Client: The target is bacterial calpastatin, possibly a single domain of it: MPLIYDPRPYLMSPANSLHRFLDAQASAYPKALAELQRGRKQSHWMWFIFPQLQGLGRSATAQYYALRDAEEAWAYAQHPQLGSRLQLLCTTLLALPSADATRILGSPDELKLRSCMTLFDAVCPAQPVFQQVLDKFFQGQPDAQTLRLLYPERK

The starting minibinder is: DDDYDDEDGYTPEERRRRRRRRRRRRRRGDENDPETRRALERYRRYKQFYAQMFGPSQISLEDFRRFMRLFEQYQ

In silico complex, binder last:
Amino acid sequence: MPLIYDPRPYLMSPANSLHRFLDAQASAYPKALAELQRGRKQSHWMWFIFPQLQGLGRSATAQYYALRDAEEAWAYAQHPQLGSRLQLLCTTLLALPSADATRILGSPDELKLRSCMTLFDAVCPAQPVFQQVLDKFFQGQPDAQTLRLLYPERK
Amino acid sequence: DDDYDDEDGYTPEERRRRRRRRRRRRRRGDENDPETRRALERYRRYKQFYAQMFGPSQISLEDFRRFMRLFEQYQ
């Protein structure tokens, strides 16, 4: 582990904040995966299965599961369970015969998917699956509000 | 903002207001807005810059943070 003068441990807290996703997913992840495999979301899991960047949702639930910043999103994607689950959820979506995200997820949950894929494509561009979901379901168009939060204009 | 919320915790009037806002945003077409176009261009440049520096490689958190700072300065 780092020496006393290494700033990395001081600046790295994202792993401790990810427990909320592990807690929620303990019972809900198998259900979410099965619903996506059948091509239709039927229960409420969007907030912690396809998380969004902070600043988009206003409800208490949306705020609780919001990813704080790009570093927390990066940590989520690198997490051995959460990252692997996100990959499988994305490849599951890519395997579906339908390209209609609104039919699969309903509104406004399809916008949450677009936002989530934009965020993870931005923080983990080496993982092609996120852009592939954007290509399949959203004509390759990322979510503009997510990008404005990630890349605020300097003025 | 409101486009990404569920409607829990809002009054019926607030829910109607939020649905009207979502309809207006959908009618305007996000891709024609100049602020949206600038955000998309920054994103494209970000991905190009990342690919030039790292190719298809995943990077450490430390490298990611340094890259984000460098890209912000390049803007």
């Amino acid at each position: 582990m780092p020496l006393i003068y290494d700033p990395r441990p001081y600046l790295m807290s994202p792993a401790n904040s990810l427990h909320r996703f592990l807690d929620a997913q303990a019972s809900a992840y198998p259900k979410a995966l099965a619903e996506l495999q059948r091509g239709r979301k039927q229960s409420h899991w969007m907030w912690f299965i396809f998380p969004q960047l902070q600043g988009l949702g206003r409800s208490a639930t949306a705020q609780y599961y919001a990813l704080r910043d790009a570093e927390e999103a990066w940590a989520y994607a690198q997490h051995p369970q959460l990252g692997s689950r996100l990959q499988l959820l994305c490849t599951t979506l890519l395997a579906l015969p339908s390209a209609d995200a609104t039919r699969i997820l309903g509104s406004p949950d399809e916008l949450k998917l677009r936002s989530c894929m934009t965020l993870f494509d931005a923080v983990c561009p080496a993982q092609p699956v996120f852009q592939q979901v954007l290509d399949k379901f959203f004509q390759g168009q990322p979510d503009a509000q997510t990008l404005r939060l990630l890349y605020p204009e300097r003025k | 903002d409101d486009d990404y919320d569920d409607e829990d915790g809002y009054t019926p009037e607030e829910r109607r207001r939020r649905r009207r806002r979502r309809r207006r945003r959908r009618r305007r077409g996000d891709e024609n807005d100049p602020e949206t176009r600038r955000a998309l261009e920054r994103y494209r440049r970000y991905k190009q810059f990342y690919a030039q520096m790292f190719g298809p490689s995943q990077i450490s958190l430390e490298d990611f943070r340094r890259f984000m700072r460098l890209f912000e300065q390049y803007q």

Consultant: All structures and binding effects here are computed estimates, and none has been tested experimentally.

Client: Is the binder's Phe64Tyr mutant predicted to be a poorer binder than the starting parent?

Consultant: No, an equivalent one. In helix 3, Phe64 rests against the target's Ala70, Glu71, Trp74 and Val123. Tyrosine keeps all but Glu71, so this largely nonpolar patch seems to accept either ring.

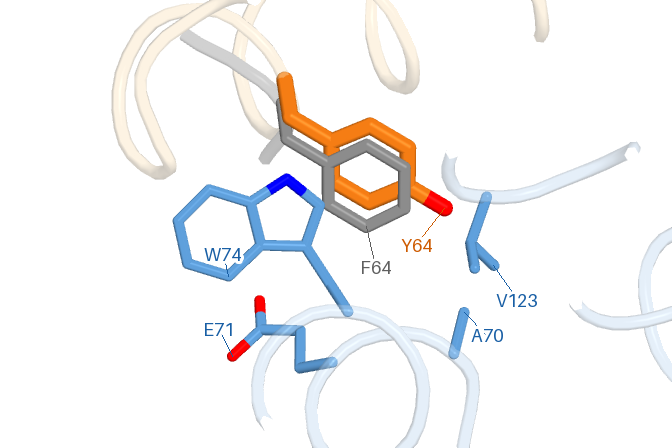
Phe64Tyr beside Ala70, Glu71, Trp74 and Val123, with the old side chain gray, the new one orange and target residues blue. Only one of the repeated predictions is pictured each time, with dashes for its possible hydrogen bonds; a bond that most other predictions lack is treated as absent in the text.

Client: Does Asp2Lys enhance predicted binding?

Consultant: No, it is unaltered. Asp2, in the binder's N-terminal loop, only grazes the target's Leu56 and Arg58. Lysine hydrogen-bonds to the target's Gln145 through the backbone, suggesting that side-chain charge matters little here.

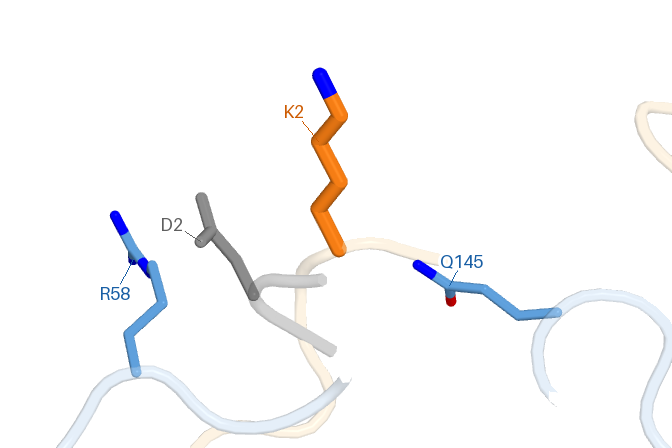
Asp2Lys with the target's Arg58 and Gln145.

Client: Tell me whether Tyr50His leaves modelled binding better or worse than the parent's.

Consultant: Neither; it looks about equal. Tyr50 in helix 2 lies against the target's loop residue Pro125, and histidine's smaller ring keeps that contact.

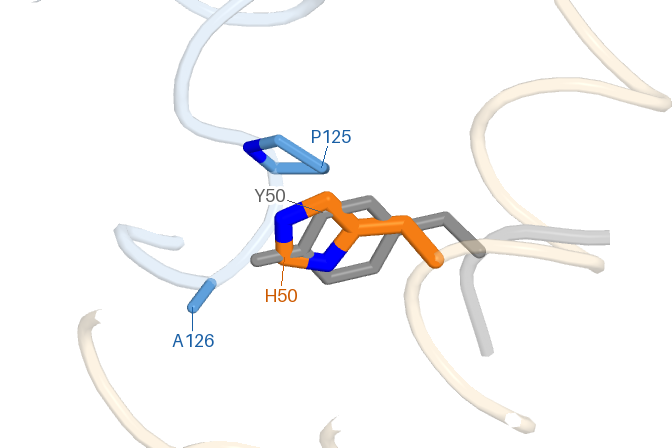
Tyr50His with the target's Pro125 and Ala126.

Client: Is Glu72Asp expected to bind more poorly?

Consultant: No, equally well. The shorter acid in helix 3 trades a salt bridge with the target's Arg154 for a backbone hydrogen bond to it. Elsewhere, the binder's Asp33 pairs with the target's Arg148, which may compensate.

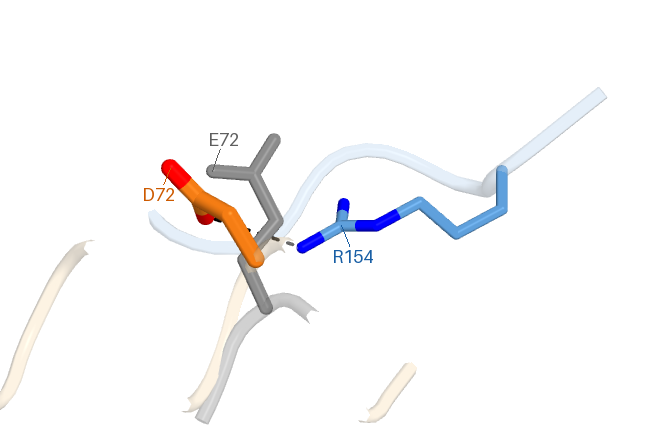
Glu72Asp with the target's Arg154.

Client: Do Asp3Pro, Tyr50Glu and Glu72Gln together enhance binding?

Consultant: No, they greatly reduce predicted binding, and the mutant has no reliable placement on the target. Proline stiffens a loop that skims the target's Pro108 and Leu111, glutamate replaces the ring against its Pro125, and glutamine removes the charge that pairs with its Arg154. Any of these could contribute.

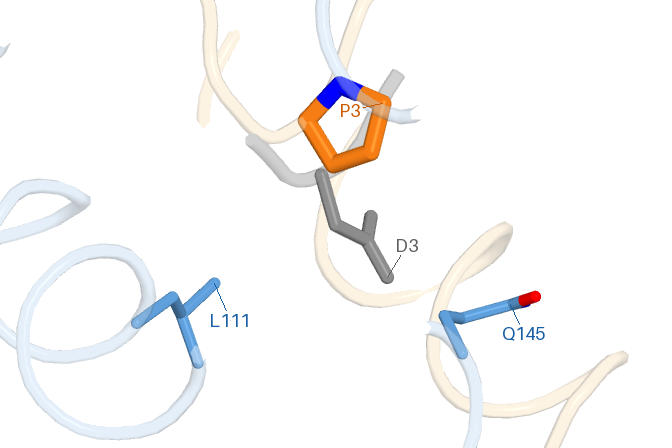
Asp3Pro with the target's Leu111 and Gln145.

Client: Do Arg25Gln, Gln58Asn and Arg65Gly leave the binder better or worse off?

Consultant: Neither, according to the prediction. Position 25 in helix 1 has no lasting contact either way, and Asn58 loosens a loop contact with the target's Gln127. Gly65 gives up helix 3's salt bridge to the target's Glu71. That bridge looks dispensable, though a new one between the binder's Asp30 and the target's Arg114 may mask a cost.

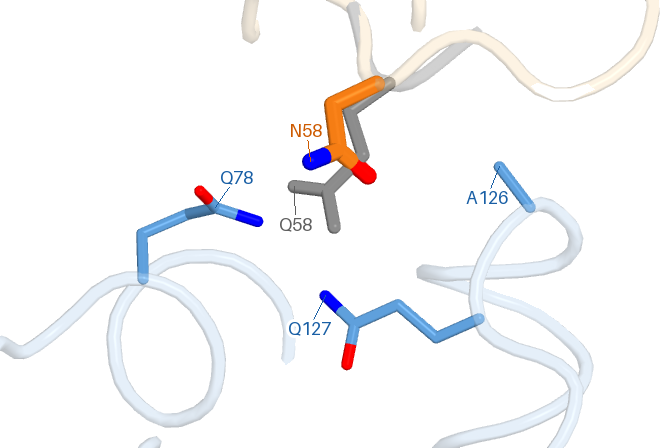
Gln58Asn with the target's Gln78, Ala126 and Gln127.

Client: Is Lys47Tyr a poorer binder than the parent?

Consultant: Yes, it is predicted to be far poorer, with no dependable bound arrangement. From helix 2, Lys47 forms a salt bridge with the target's Asp121 and a hydrogen bond with its Gln131. A bulky neutral ring cannot supply that charge pairing, which probably anchors the helix.

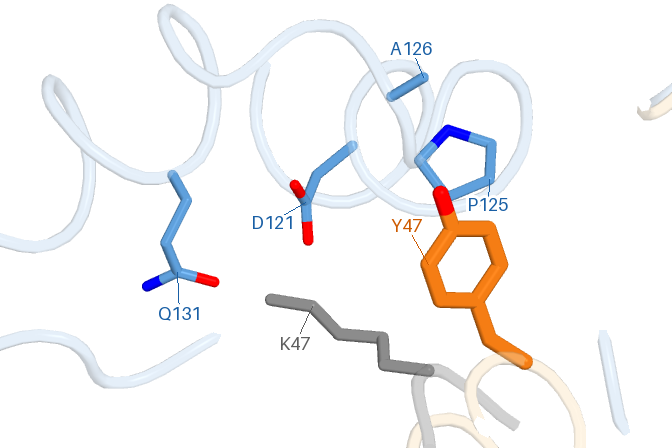
Lys47Tyr with the target's Asp121, Pro125, Ala126 and Gln131.

Client: Does Glu62Met enhance binding?

Consultant: No, it reduces modelled binding. Glu62 in helix 3 makes no consistent contact. Methionine only brushes the target's Trp74, while the binder's neighboring Leu61 loses its hold on that ring. This may be a poor exchange, although contacts also appear elsewhere.

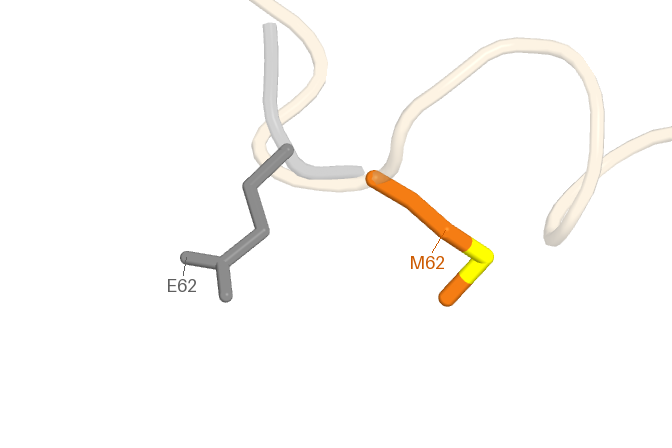
Glu62Met, with the old binder laid onto the new pose and no target residue near enough to draw.

Client: Tell me whether Arg42Leu leaves binding better or worse.

Consultant: Far better in the prediction, so this mutant becomes the parent. Arg42 in helix 2 leans on the target's Tyr151, hydrogen-bonds to its backbone and forms a salt bridge with the target's Glu153. Leucine keeps only the packing against Tyr151. The binder's Arg38 takes over the backbone bond, giving up its own Glu153 bridge, and its Thr36 bonds to the target's Arg148. A compact hydrophobic side chain plausibly suits the aromatic ring better, even at the price of salt bridges.

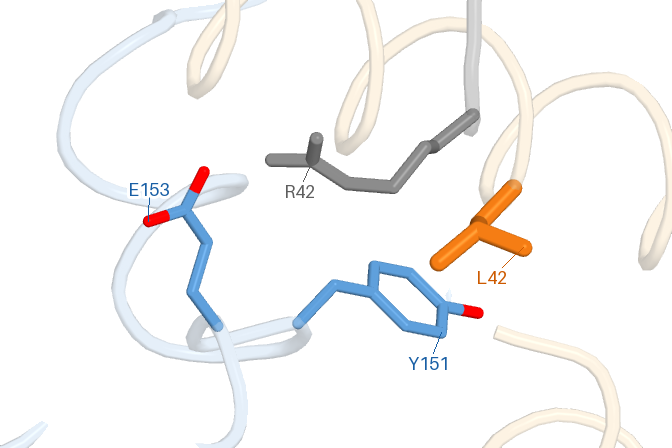
Arg42Leu with the target's Tyr151 and Glu153.

Client: On this parent, is Tyr50His a poorer binder?

Consultant: Yes, far poorer by prediction, and its position on the target is uncertain. Tyr50 now covers the target's Ala126 as well as Pro125, so the larger ring may matter more. The contacts do not fully explain the contrast with the earlier result, but tolerance on one parent need not transfer to another.

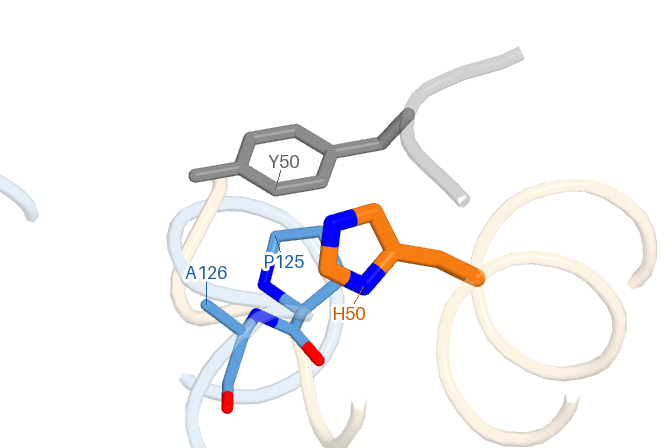
Tyr50His near the target's Pro125 and Ala126, with the mutant laid onto the parent's pose.

Client: Does combining Asp3Gln, Arg26Ile and Tyr50Lys enhance binding?

Consultant: No, predicted binding falls sharply. Gln3 settles against the target's Leu111 while the binder's Tyr4 loses that contact. Ile26 removes a positive charge near the target's Arg114 but makes no steady contact. Lys50 retains the target's Pro125 without Ala126. Losing the tyrosine is a reasonable suspect, though its effect is not isolated.

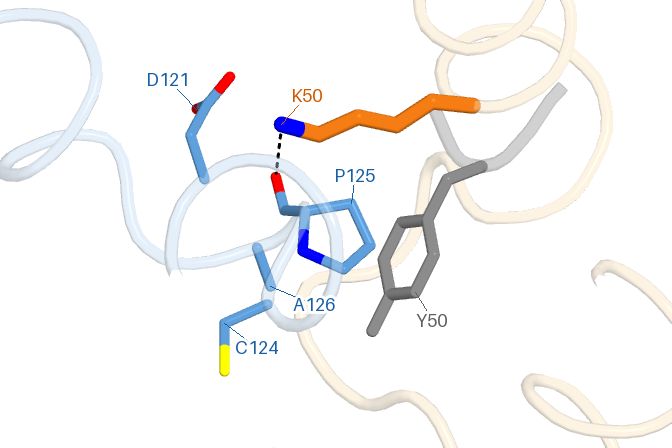
Tyr50Lys with the target's Asp121, Cys124, Pro125 and Ala126.

Client: Is binding better or worse with Gly29Asp?

Consultant: Neither; the estimates are about equal. Neither residue engages the target from this spot in helix 1. The binder's Asp6 loses its contacts with the target's Trp47 and Lys112, apparently at little cost.

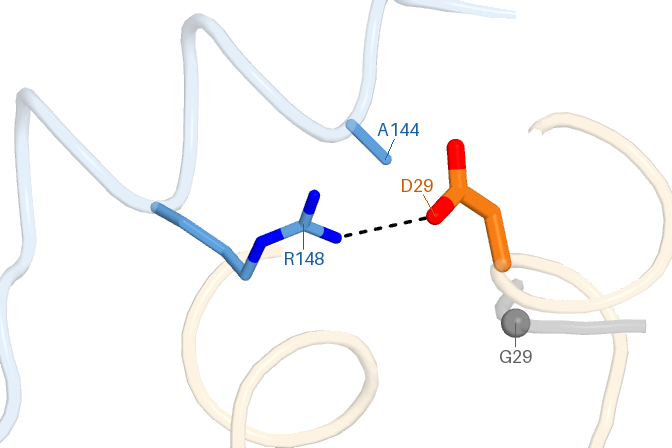
Gly29Asp with the target's Ala144 and Arg148.

Client: Is Ala39Leu a poorer binder than the parent?

Consultant: Yes, it is expected to be much poorer, and no trustworthy complex emerges. Ala39 sits where helix 2 meets the target's Leu147 and Arg148. There is probably room for a methyl group but too little for leucine.

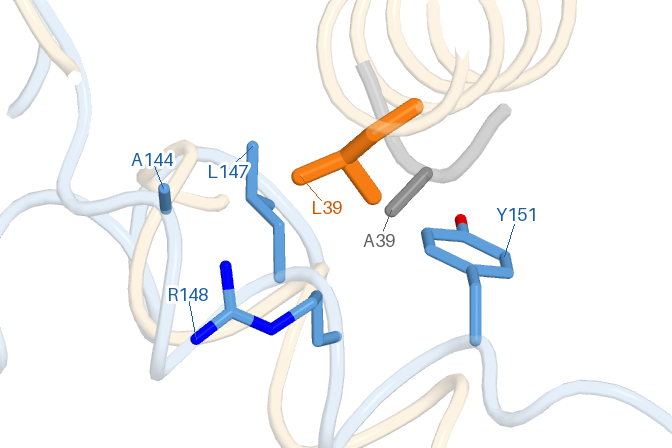
Ala39Leu near the target's Ala144, Leu147, Arg148 and Tyr151, with the mutant laid onto the parent's pose.

Client: Do Glu7Leu, Thr36Gln and Leu61Val enhance binding?

Consultant: No, they reduce computed binding. Loop position 7 stays unengaged. Gln36 in helix 2 touches the target's Ala144 in place of hydrogen-bonding to its Arg148. The shorter Val61 keeps the target's Trp74 but not Glu71, and the binder's Phe64 slips off the target's Val123. Either helix could account for the decline.

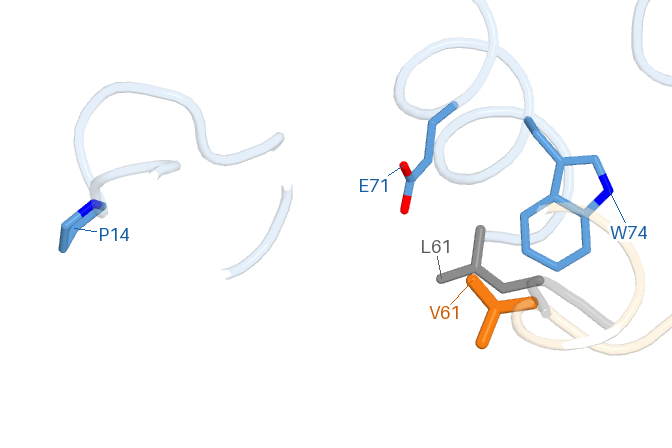
Leu61Val with the target's Pro14, Glu71 and Trp74.

Client: Tell me whether Arg25Glu, Arg26Ala and Glu35Asp leave binding better or worse.

Consultant: Neither; modelled binding is similar. Glu25 and Ala26 have no stable contacts, and removing the charge near the target's Arg114 brings no evident net gain. In helix 2, Asp35 behaves like glutamate, touching the target's Arg148 and Glu153 and keeping a negative charge near the latter.

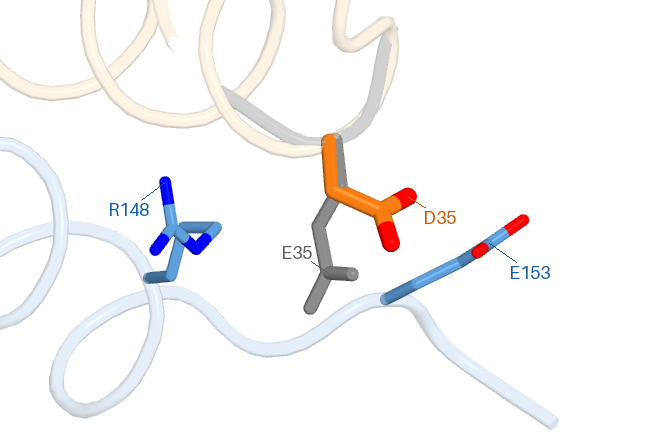
Glu35Asp with the target's Arg148 and Glu153.

Client: Is the mutant with Glu7Gln, Glu35Tyr and Gln58Val a poorer binder?

Consultant: Yes, it is predicted to be poorer. Gln7 remains unengaged. Tyr35 removes the like charge beside the target's Glu153 but loses its Arg148, and the binder's Arg38 lets go of the target's Tyr151 and Glu153. Val58 cannot make the hydrogen bond that this parent's Gln58 forms with the target's Gln78. These losses may add up.

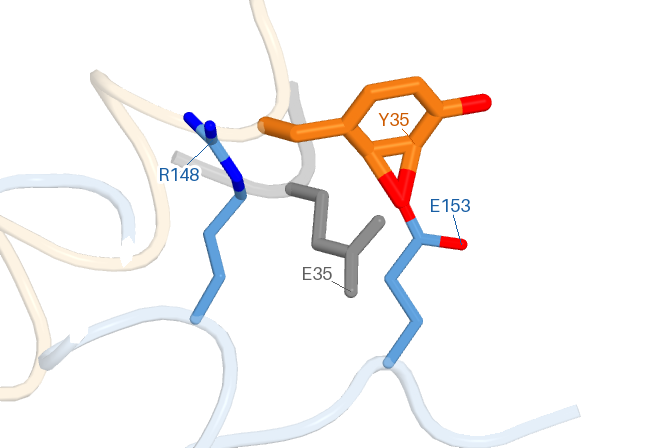
Glu35Tyr with the target's Arg148 and Glu153.

Client: Do Asp5Glu, Tyr43Arg and Tyr46Ser enhance binding?

Consultant: Yes, they enhance predicted binding, and this mutant becomes the parent. The longer Glu5 keeps the target's Arg58, adds Gly57 and hydrogen-bonds to the backbone of Arg58 and Ser59. In helix 2, Arg43 replaces tyrosine's hydrogen bond to the target's Asp121 with a salt bridge and reaches its Gln131, while still lying against Pro142 and Leu147. Ser46 gives up the target's Pro125 and only skims Tyr151. More positive charge beside Asp121 is an attractive explanation, but no substitution can take the credit alone.

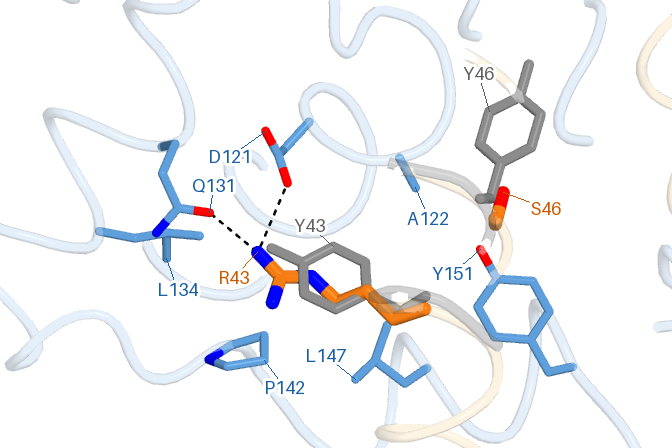
Tyr43Arg and Tyr46Ser with the target's Asp121, Ala122, Gln131, Leu134, Pro142, Leu147 and Tyr151.

Client: Which design is best overall?

Consultant: That last mutant, carrying Asp5Glu, Arg42Leu, Tyr43Arg and Tyr46Ser. It is predicted to bind far better than the start, with a confidently modelled interface. Its sequence is: DDDYEDEDGYTPEERRRRRRRRRRRRRRGDENDPETRRALELRRRSKQFYAQMFGPSQISLEDFRRFMRLFEQYQ

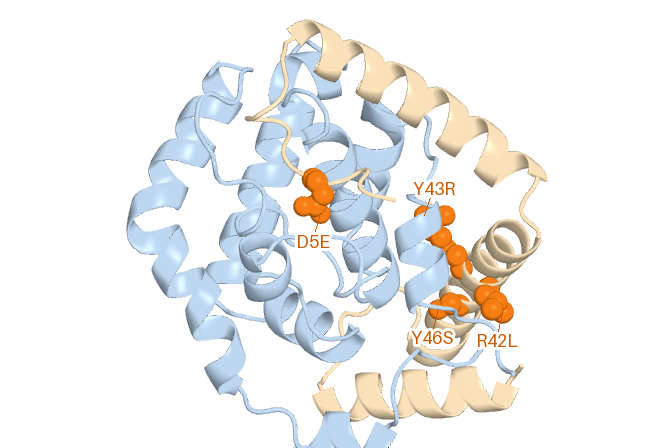
The whole final complex, with the target pale blue, the binder pale orange and side chains that differ from the start as orange spheres.

Client: What does this target want from a binder?

Consultant: The predictions favor an interface built around the binder's helix 2: a small residue at 39 against the target's Leu147 and Arg148, leucine at 42 against its Tyr151, and tyrosine at 50 over its Pro125 and Ala126. The target's Asp121 and Gln131 call for a long, positive side chain at 47 and appear to welcome another at 43.

On the flanks, the favored design sets Leu61 and an aromatic residue at 64 against the target's Trp74. Its Tyr4 meets the target's Leu56 and Leu111, and its Glu5 bonds to the backbone of the target's Arg58 and Ser59. Binder positions 2, 25 and 29 seem tolerant.

The predictions argue against bulk at 39, tyrosine at 47, methionine at 62 and replacing Tyr50 once Leu42 is present. They also suggest judging salt bridges individually, since the one to the target's Asp121 looks central while those to its Glu71 and Glu153 look expendable.